# Shaping a minibinder against a Vibrio DUF58 protein

The target is a DUF58 domain-containing protein from Vibrio, or possibly one domain of it. Its site spans helices, neighboring strands and the chain's tail. The binder is a three-helix, 66-residue minibinder.

Target: TGKAHTKLFAEDKEQAVILYLDLSSSLHFGSKYVLKSVQLAHFASVLIWLTLAKKDRIGAVIDDGHQCLEFRPSSLQRQGLRILNAIVDIHNAQVTRTASNDTRTLPYAQVLETLHTLTPKGSELIMLSDFAHVTPTELAQLRRLKQHNSVRAVQFYDPLERGETDFRGQVKASDGLHSQWFNFGSKGQRRELESHFTQHQETIKQQCHSIAIPFNTLVQV

Starting binder: MEEKEIEFIIARSELKKFLAYLAEAYQKAKNGDREDILKALLKAFKEFYSGEDAEEVKEILEDIFD

The two are predicted to dock like this:
Amino acid sequence: TGKAHTKLFAEDKEQAVILYLDLSSSLHFGSKYVLKSVQLAHFASVLIWLTLAKKDRIGAVIDDGHQCLEFRPSSLQRQGLRILNAIVDIHNAQVTRTASNDTRTLPYAQVLETLHTLTPKGSELIMLSDFAHVTPTELAQLRRLKQHNSVRAVQFYDPLERGETDFRGQVKASDGLHSQWFNFGSKGQRRELESHFTQHQETIKQQCHSIAIPFNTLVQV
Amino acid sequence: MEEKEIEFIIARSELKKFLAYLAEAYQKAKNGDREDILKALLKAFKEFYSGEDAEEVKEILEDIFD
């Protein structure tokens, strides 16, 4: 009984999985096979297909450092393809054009407001980023989203950022606001970069734990 | 800078190829159960990543989708 009136009952609610995809300039870095942005995109693709396989809705907010591109939750396979096509387009544009436009102009508060508006209550929100541009105070604002949703964070980083490399050339490093060339032949400069990264990563991890957000890291080995 | 530009070009090319490969793996397995689909996607992932990297991804996915 009631099968003929599925629209009237609306009892089968599909859960929404919302991906935040940080494809800003700091993610276009890599000392191994792939850039952080490529690894992030690959992981996101697996998430998209598994979400659709569960017959759940997939949505996304893509942050290119300057604006958010929004994809409303949908269980149709073509929404997954649209998100993936957008990831490719943004990645290609960032790789070919971004040296002069690498400074972020999109405030994190606007990212959070966009996510809040897009995310249905009871959703799974997965934050995919290197979190290089995010302060602990800004990250704490995820508590508002956690009130009505599950929230997870996955950080992508490169082994070079933790000093896990034999590379000794020069690399341009950025915290999202400033860029500076580092000489990896200099032991002092390697220690400074590694220390800053490790301290920031630990701070972000502790902030996530304090608001009960699972924090995972992915690095290419 | 020229070696970094070459690496970016290679990584860009692998992005599109890998995404298409994952989509194909999904399409071939989509009529199976969720375990079959996960297995197909992870198998495709292992074509481009080390076993250690793929195992880390598997652990995160299992935590998310449990």

All structures and binding effects here come from computation, not measurement. Each variant adds swaps to the incumbent, the best binder so far, and is compared with it. Swaps made together share one outcome, so explanations are inferences.

## The central helical face

The first variant combines F18V, Y26L and I60V. F18 rests on target H42, Y26 on target W49 and A53, and I60 on target F43, N216 and L218. Computed binding goes down sharply, and no reliable complex emerges. All three side chains shrink, probably leaving gaps.

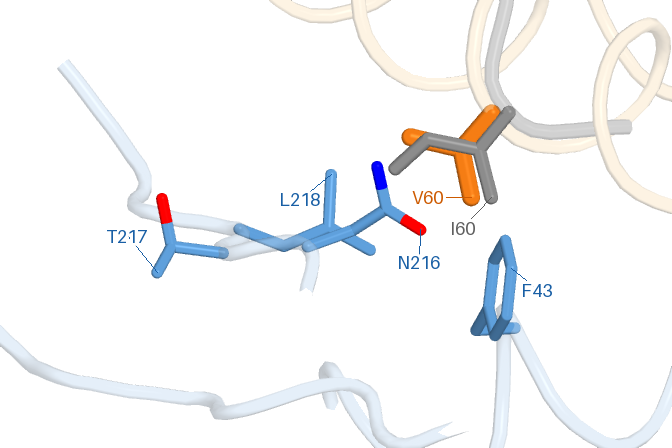
I60V beside target F43, N216 and L218, with the old side chain gray, the new one orange and the target blue. The close-ups each come from a single predicted structure, whose polar contacts are dashed; the description keeps to bonds found in a majority of the models.

L15H and L41I change a leucine touching target V38, V88 and H91, and another touching target W49 and L50. The pair is expected to reduce affinity greatly, and its placement is uncertain. Polar histidine may suit the greasy patch poorly, or isoleucine's branching may disturb packing.

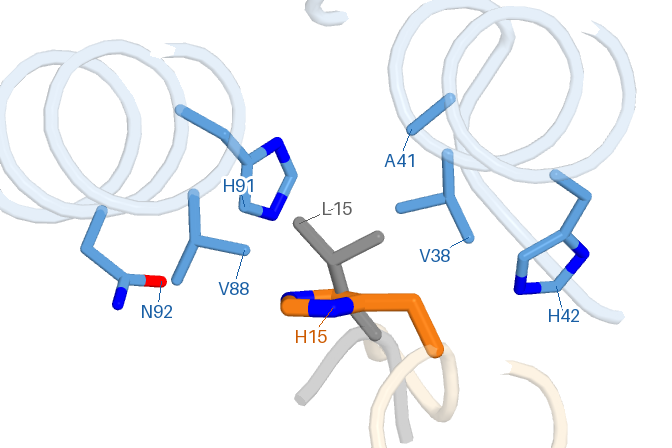
L15H among target V38, V88 and H91.

Next come L19K, where leucine meets target H42 and L84, and E56Y, where glutamate lies against target L218. Computed binding falls steeply, with no dependable arrangement to inspect. A charge near the target's nonpolar side chains is one possible cost.

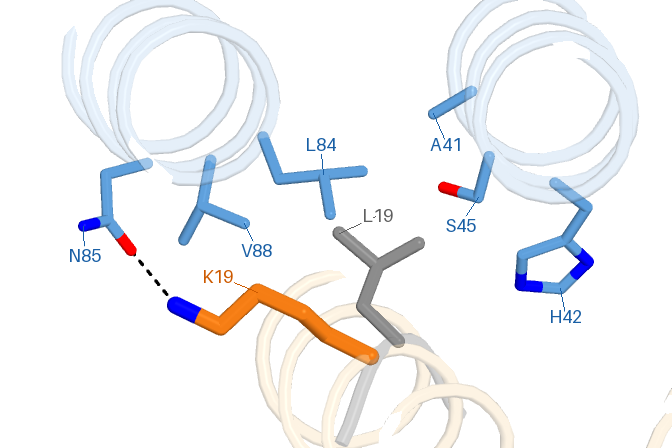
L19K near target H42, L84 and V88.

A23L, K30Y and F65L alter residues that respectively contact target W49, graze target Q77, and cover target L47 and L50. A large loss of affinity is predicted, and the binding mode is unresolved. Leucine could crowd position 23 or underfill position 65.

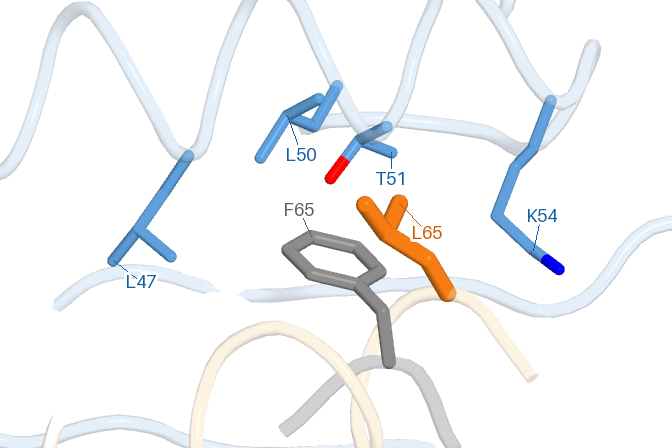
F65L beside target L47 and L50.

## The rim and the target's tail

R12Q replaces an arginine against target H91 and N92, while R34L replaces one close to target K54. Computed binding goes up substantially, making this the incumbent. Q12 hydrogen-bonds to target N92, L34 lies against target A53 and K54, and binder F45 and F48 gain contacts. Removing repulsion between positive charges plausibly helps, though neither swap is tested alone.

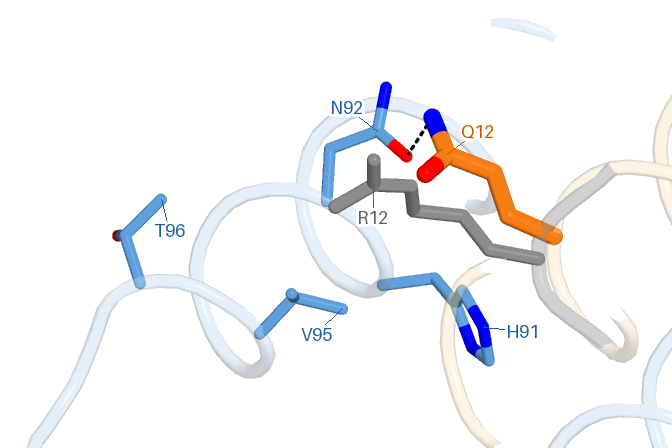
R12Q near target H91, N92 and V95.

In F8K with D53S, the original phenylalanine touches target L35 and V95, while the aspartate contacts target Q220 and hydrogen-bonds to the V221 backbone. These swaps are expected to reduce affinity. K8 retains only target V95, and S53 bonds to the target's V219 backbone instead. Losing nonpolar cover over target L35 may matter.

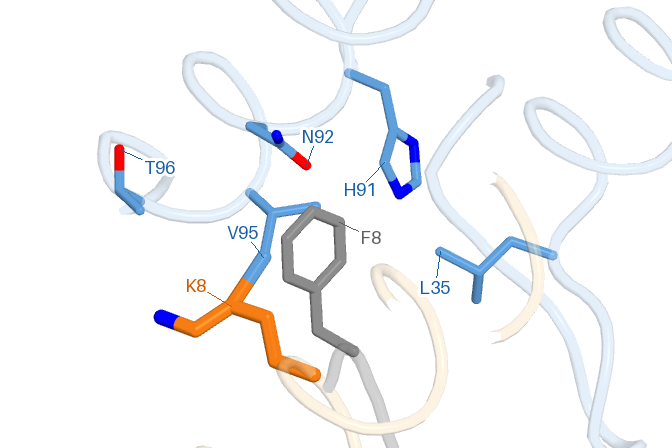
F8K near target L35 and V95.

## Aromatic and aliphatic packing

F18L and Y26Q replace the rings on target H42 and on target W49 and A53. Computed binding drops a long way, and the binder cannot be placed reliably. Flat rings may cover these surfaces better than flexible chains do.

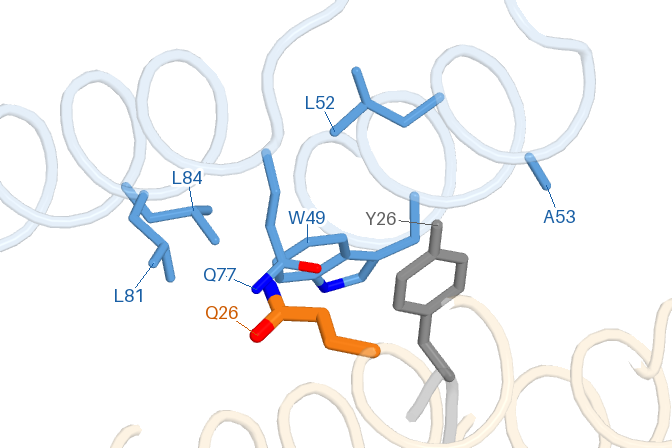
Y26Q near target W49 and A53, with the variant laid onto the earlier design's pose.

F8N and L19Y change the residues contacting target L35 and V95, and target H42, respectively. Here computed binding goes down. N8 loses target L35. Y19 reaches target S45, L84 and V88, but binder L15, Q27 and L41 lose contacts, suggesting that the bulky ring shifts the fit.

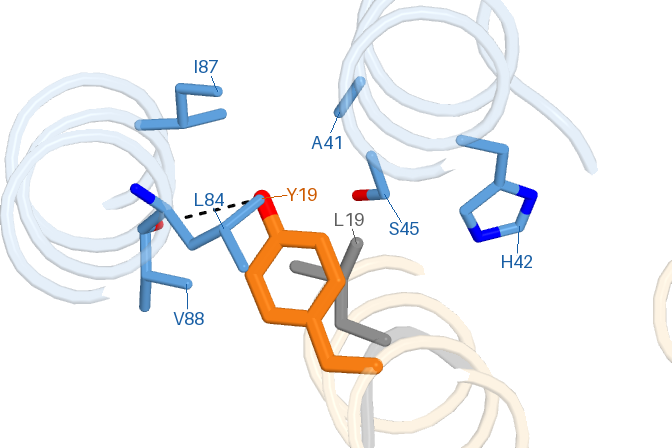
L19Y among target S45, L84 and V88.

S50N changes a serine skimming target V221, and F65Y adds a hydroxyl to the ring against target L47, L50, T51 and K54. Together they are expected to reduce affinity. N50 hydrogen-bonds to target Y33 and the V221 backbone, and Y65 to target T51 and the L47 backbone, while binder L61 loses target L47. The new bonds may not repay the cost of stripping water from polar groups.

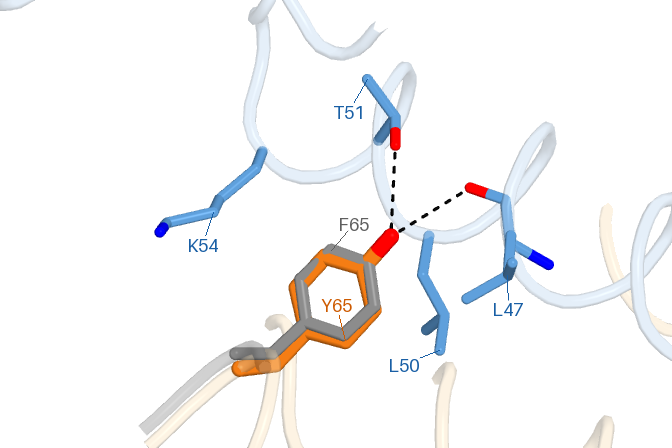
F65Y among target L47, L50, T51 and K54.

L19N, L38M and Y49E arrive together. L19 touches target H42, L38 touches target L50, and Y49 lies against target Q39 and H42, hydrogen-bonding to the latter. Computed binding goes up, and all three swaps carry forward. N19 only brushes the target, M38 keeps target L50, and E49 has no consistent partner. Binder L15 gains target A41, and binder L22 gains target S45 and W49, so the helix may seat better, although other contacts disappear.

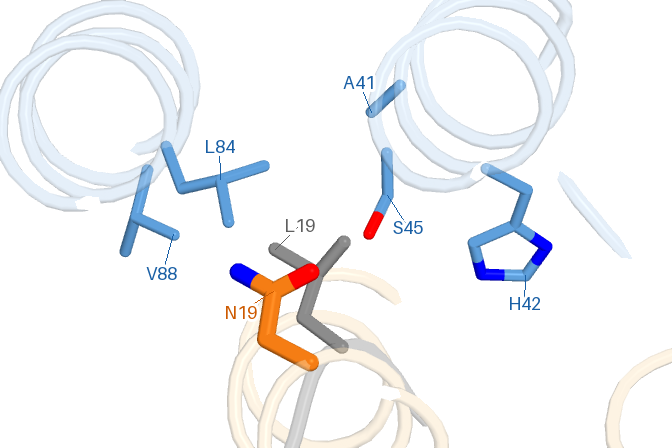
L19N near target S45, L84 and V88.

The next variant joins E7A, at a residue grazing target G30, with F18I on target H42 and I60V on target F43, N216 and L218. It is expected to reduce affinity severely and yields no trustworthy complex. As in the first variant, shrinking positions 18 and 60 may leave too little packing.

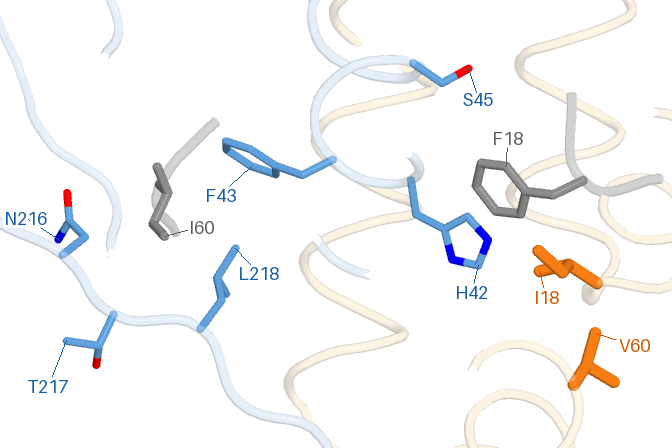
I60V and F18I near target H42, F43 and L218, with the variant laid onto the earlier design's pose.

## Where the second and third helices meet the target

I37V trims a residue on target A53, and E56K reverses the charge beside target L218. The pair is expected to enhance affinity and becomes the incumbent. V37 touches both target L50 and A53, while K56 hardly reaches the target. Binder F18, Q27 and L41 gain contacts as G51 and E52 lose some. The smaller valine perhaps lets the helices settle closer.

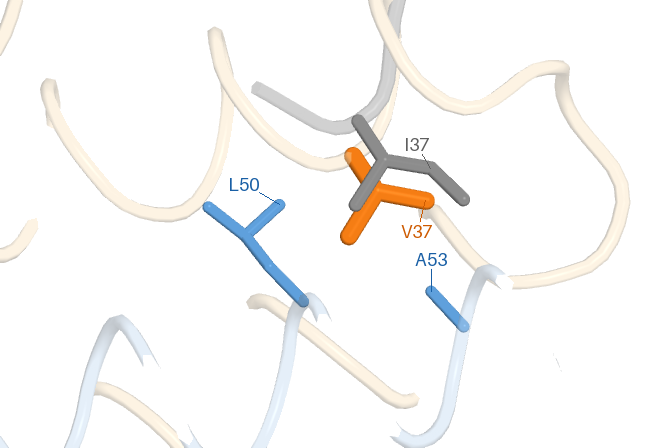
I37V beside target L50 and A53.

I6N, S50V and L61W change a residue with no stable partner, a serine bonded to the target's V221 backbone, and a leucine among target F43, V46, L47 and L50. Computed binding goes down markedly. N6 remains unengaged, and V50 trades the hydrogen bond for contact with target Y33. W61 keeps the same neighbors but may be too bulky, since binder F18, V37 and D53 lose contacts.

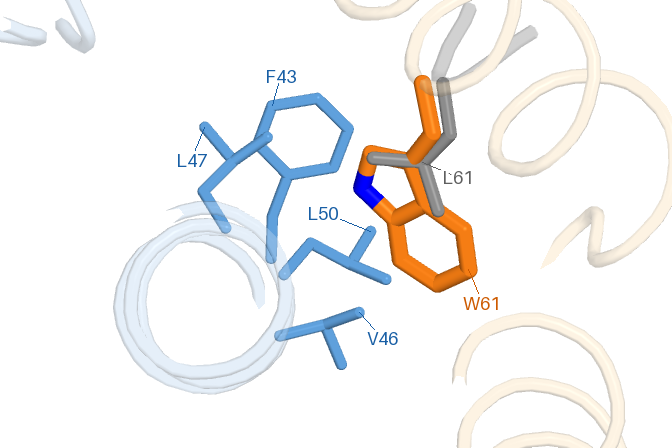
L61W among target F43, V46, L47 and L50.

## Along the first helix and its flanks

F18M and A23D replace the ring against target H42 and S45 and the methyl against target W49. Affinity is predicted to fall greatly. M18 keeps only target H42, D23 sits against target W49, and binder L22 loses that tryptophan. Both the missing ring and a carboxylate pressed against an aromatic surface are plausible causes.

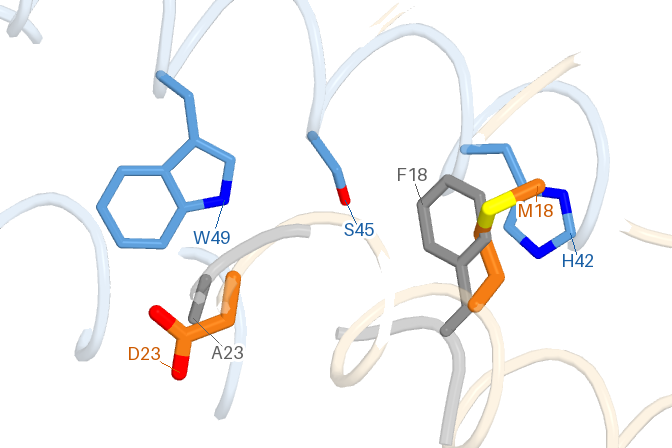
F18M and A23D near target H42, S45 and W49.

K16Q, N19M and D53Y alter residues that respectively touch target V88, skim target S45, L84 and V88, and hold target Q220 and V221. Computed binding is essentially unchanged, so the incumbent stays. Q16 keeps target V88, M19 engages target L84 and V88, and Y53 hydrogen-bonds to target Q39 while spreading along the tail. Lost contacts at binder F18 and V37 may offset these gains.

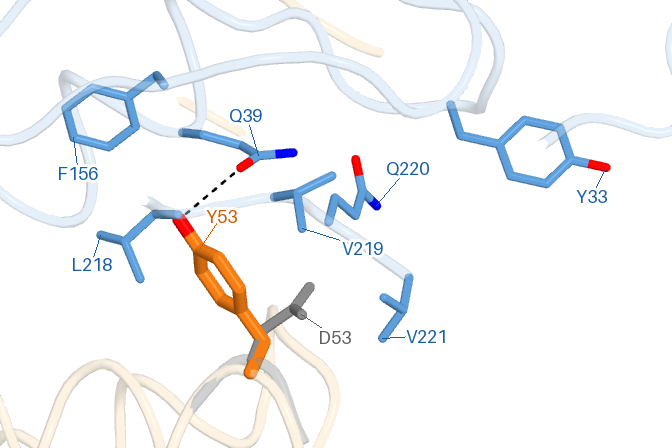
D53Y among target Q39, L218, V219 and Q220.

Q12L, S50G and D63E follow. Q12 now touches target V95, S50 bonds to the target's V221 backbone, and D63 makes a salt bridge and a backbone hydrogen bond with target R152. Computed binding goes down. L12 and G50 have no lasting contacts, and E63 keeps only the backbone bond. Glutamate's extra length probably misplaces its charge.

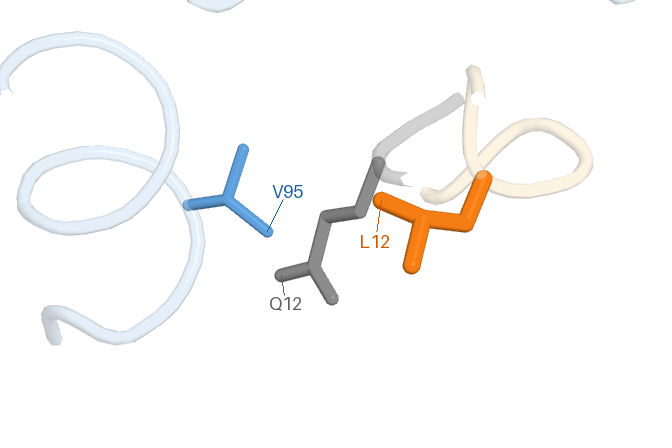
Q12L near target V95, with the old binder laid onto the new pose.

F8I, I60K and L61I change the contacts with target L35, with target F43, N216 and L218, and with the target's F43, V46, L47 and L50 patch. They are expected to reduce affinity drastically, and no convincing complex results. Lysine brings charge into largely nonpolar packing, though either isoleucine could also fit badly.

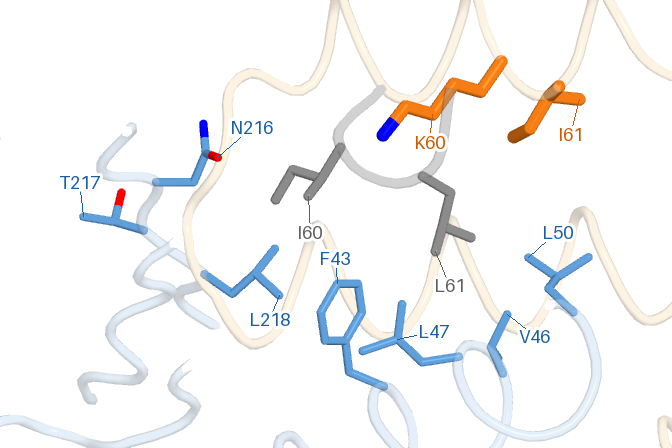
L61I and I60K near target F43, L47 and L218, with the variant laid onto the earlier design's pose.

## What this target wants

The best design carries R12Q, L19N, R34L, I37V, L38M, Y49E and E56K. It has a confidently modelled interface and far better predicted binding than the start.

Final binder: MEEKEIEFIIAQSELKKFNAYLAEAYQKAKNGDLEDVMKALLKAFKEFESGEDAEKVKEILEDIFD

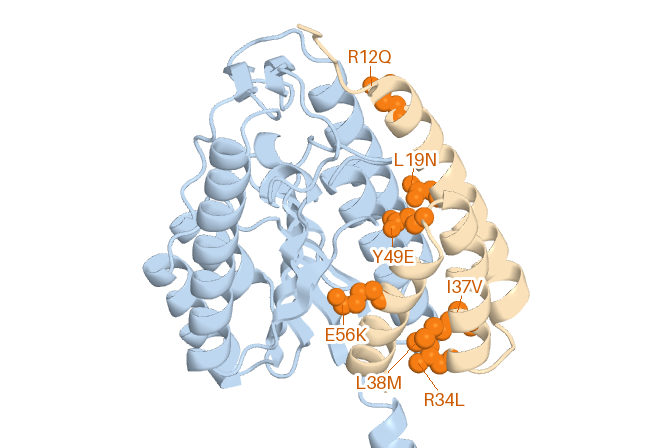
The final complex, with the target pale blue, the binder pale orange and side chains that differ from the start as orange spheres.

The predictions favor a nonpolar center, although no swap is tested in isolation. Binder F18 covers target H42 and S45, while L22, a small A23 and aromatic Y26 surround target W49. Binder V37, M38 and L41 meet target L50. On the third helix, I60, L61 and F65 cover the patch running from target F43 to L50. Binder F8 and L15 extend the packing toward target L35 and H91.

At the rim, the predictions favor uncharged Q12, nonpolar L34 beside target K54, and a modestly sized residue at binder position 19. Binder S50 and D53 bond to the target's V221 backbone, and D63 pairs with target R152. Binder E49, initially unengaged, hydrogen-bonds to target Q39 and H42 in the final model.

The predictions argue against removing the binder's interface rings, enlarging positions 23 or 61, putting charge into the nonpolar center, or placing a positive residue beside target K54. Extra hydrogen bonds and contacts do not by themselves ensure better computed binding.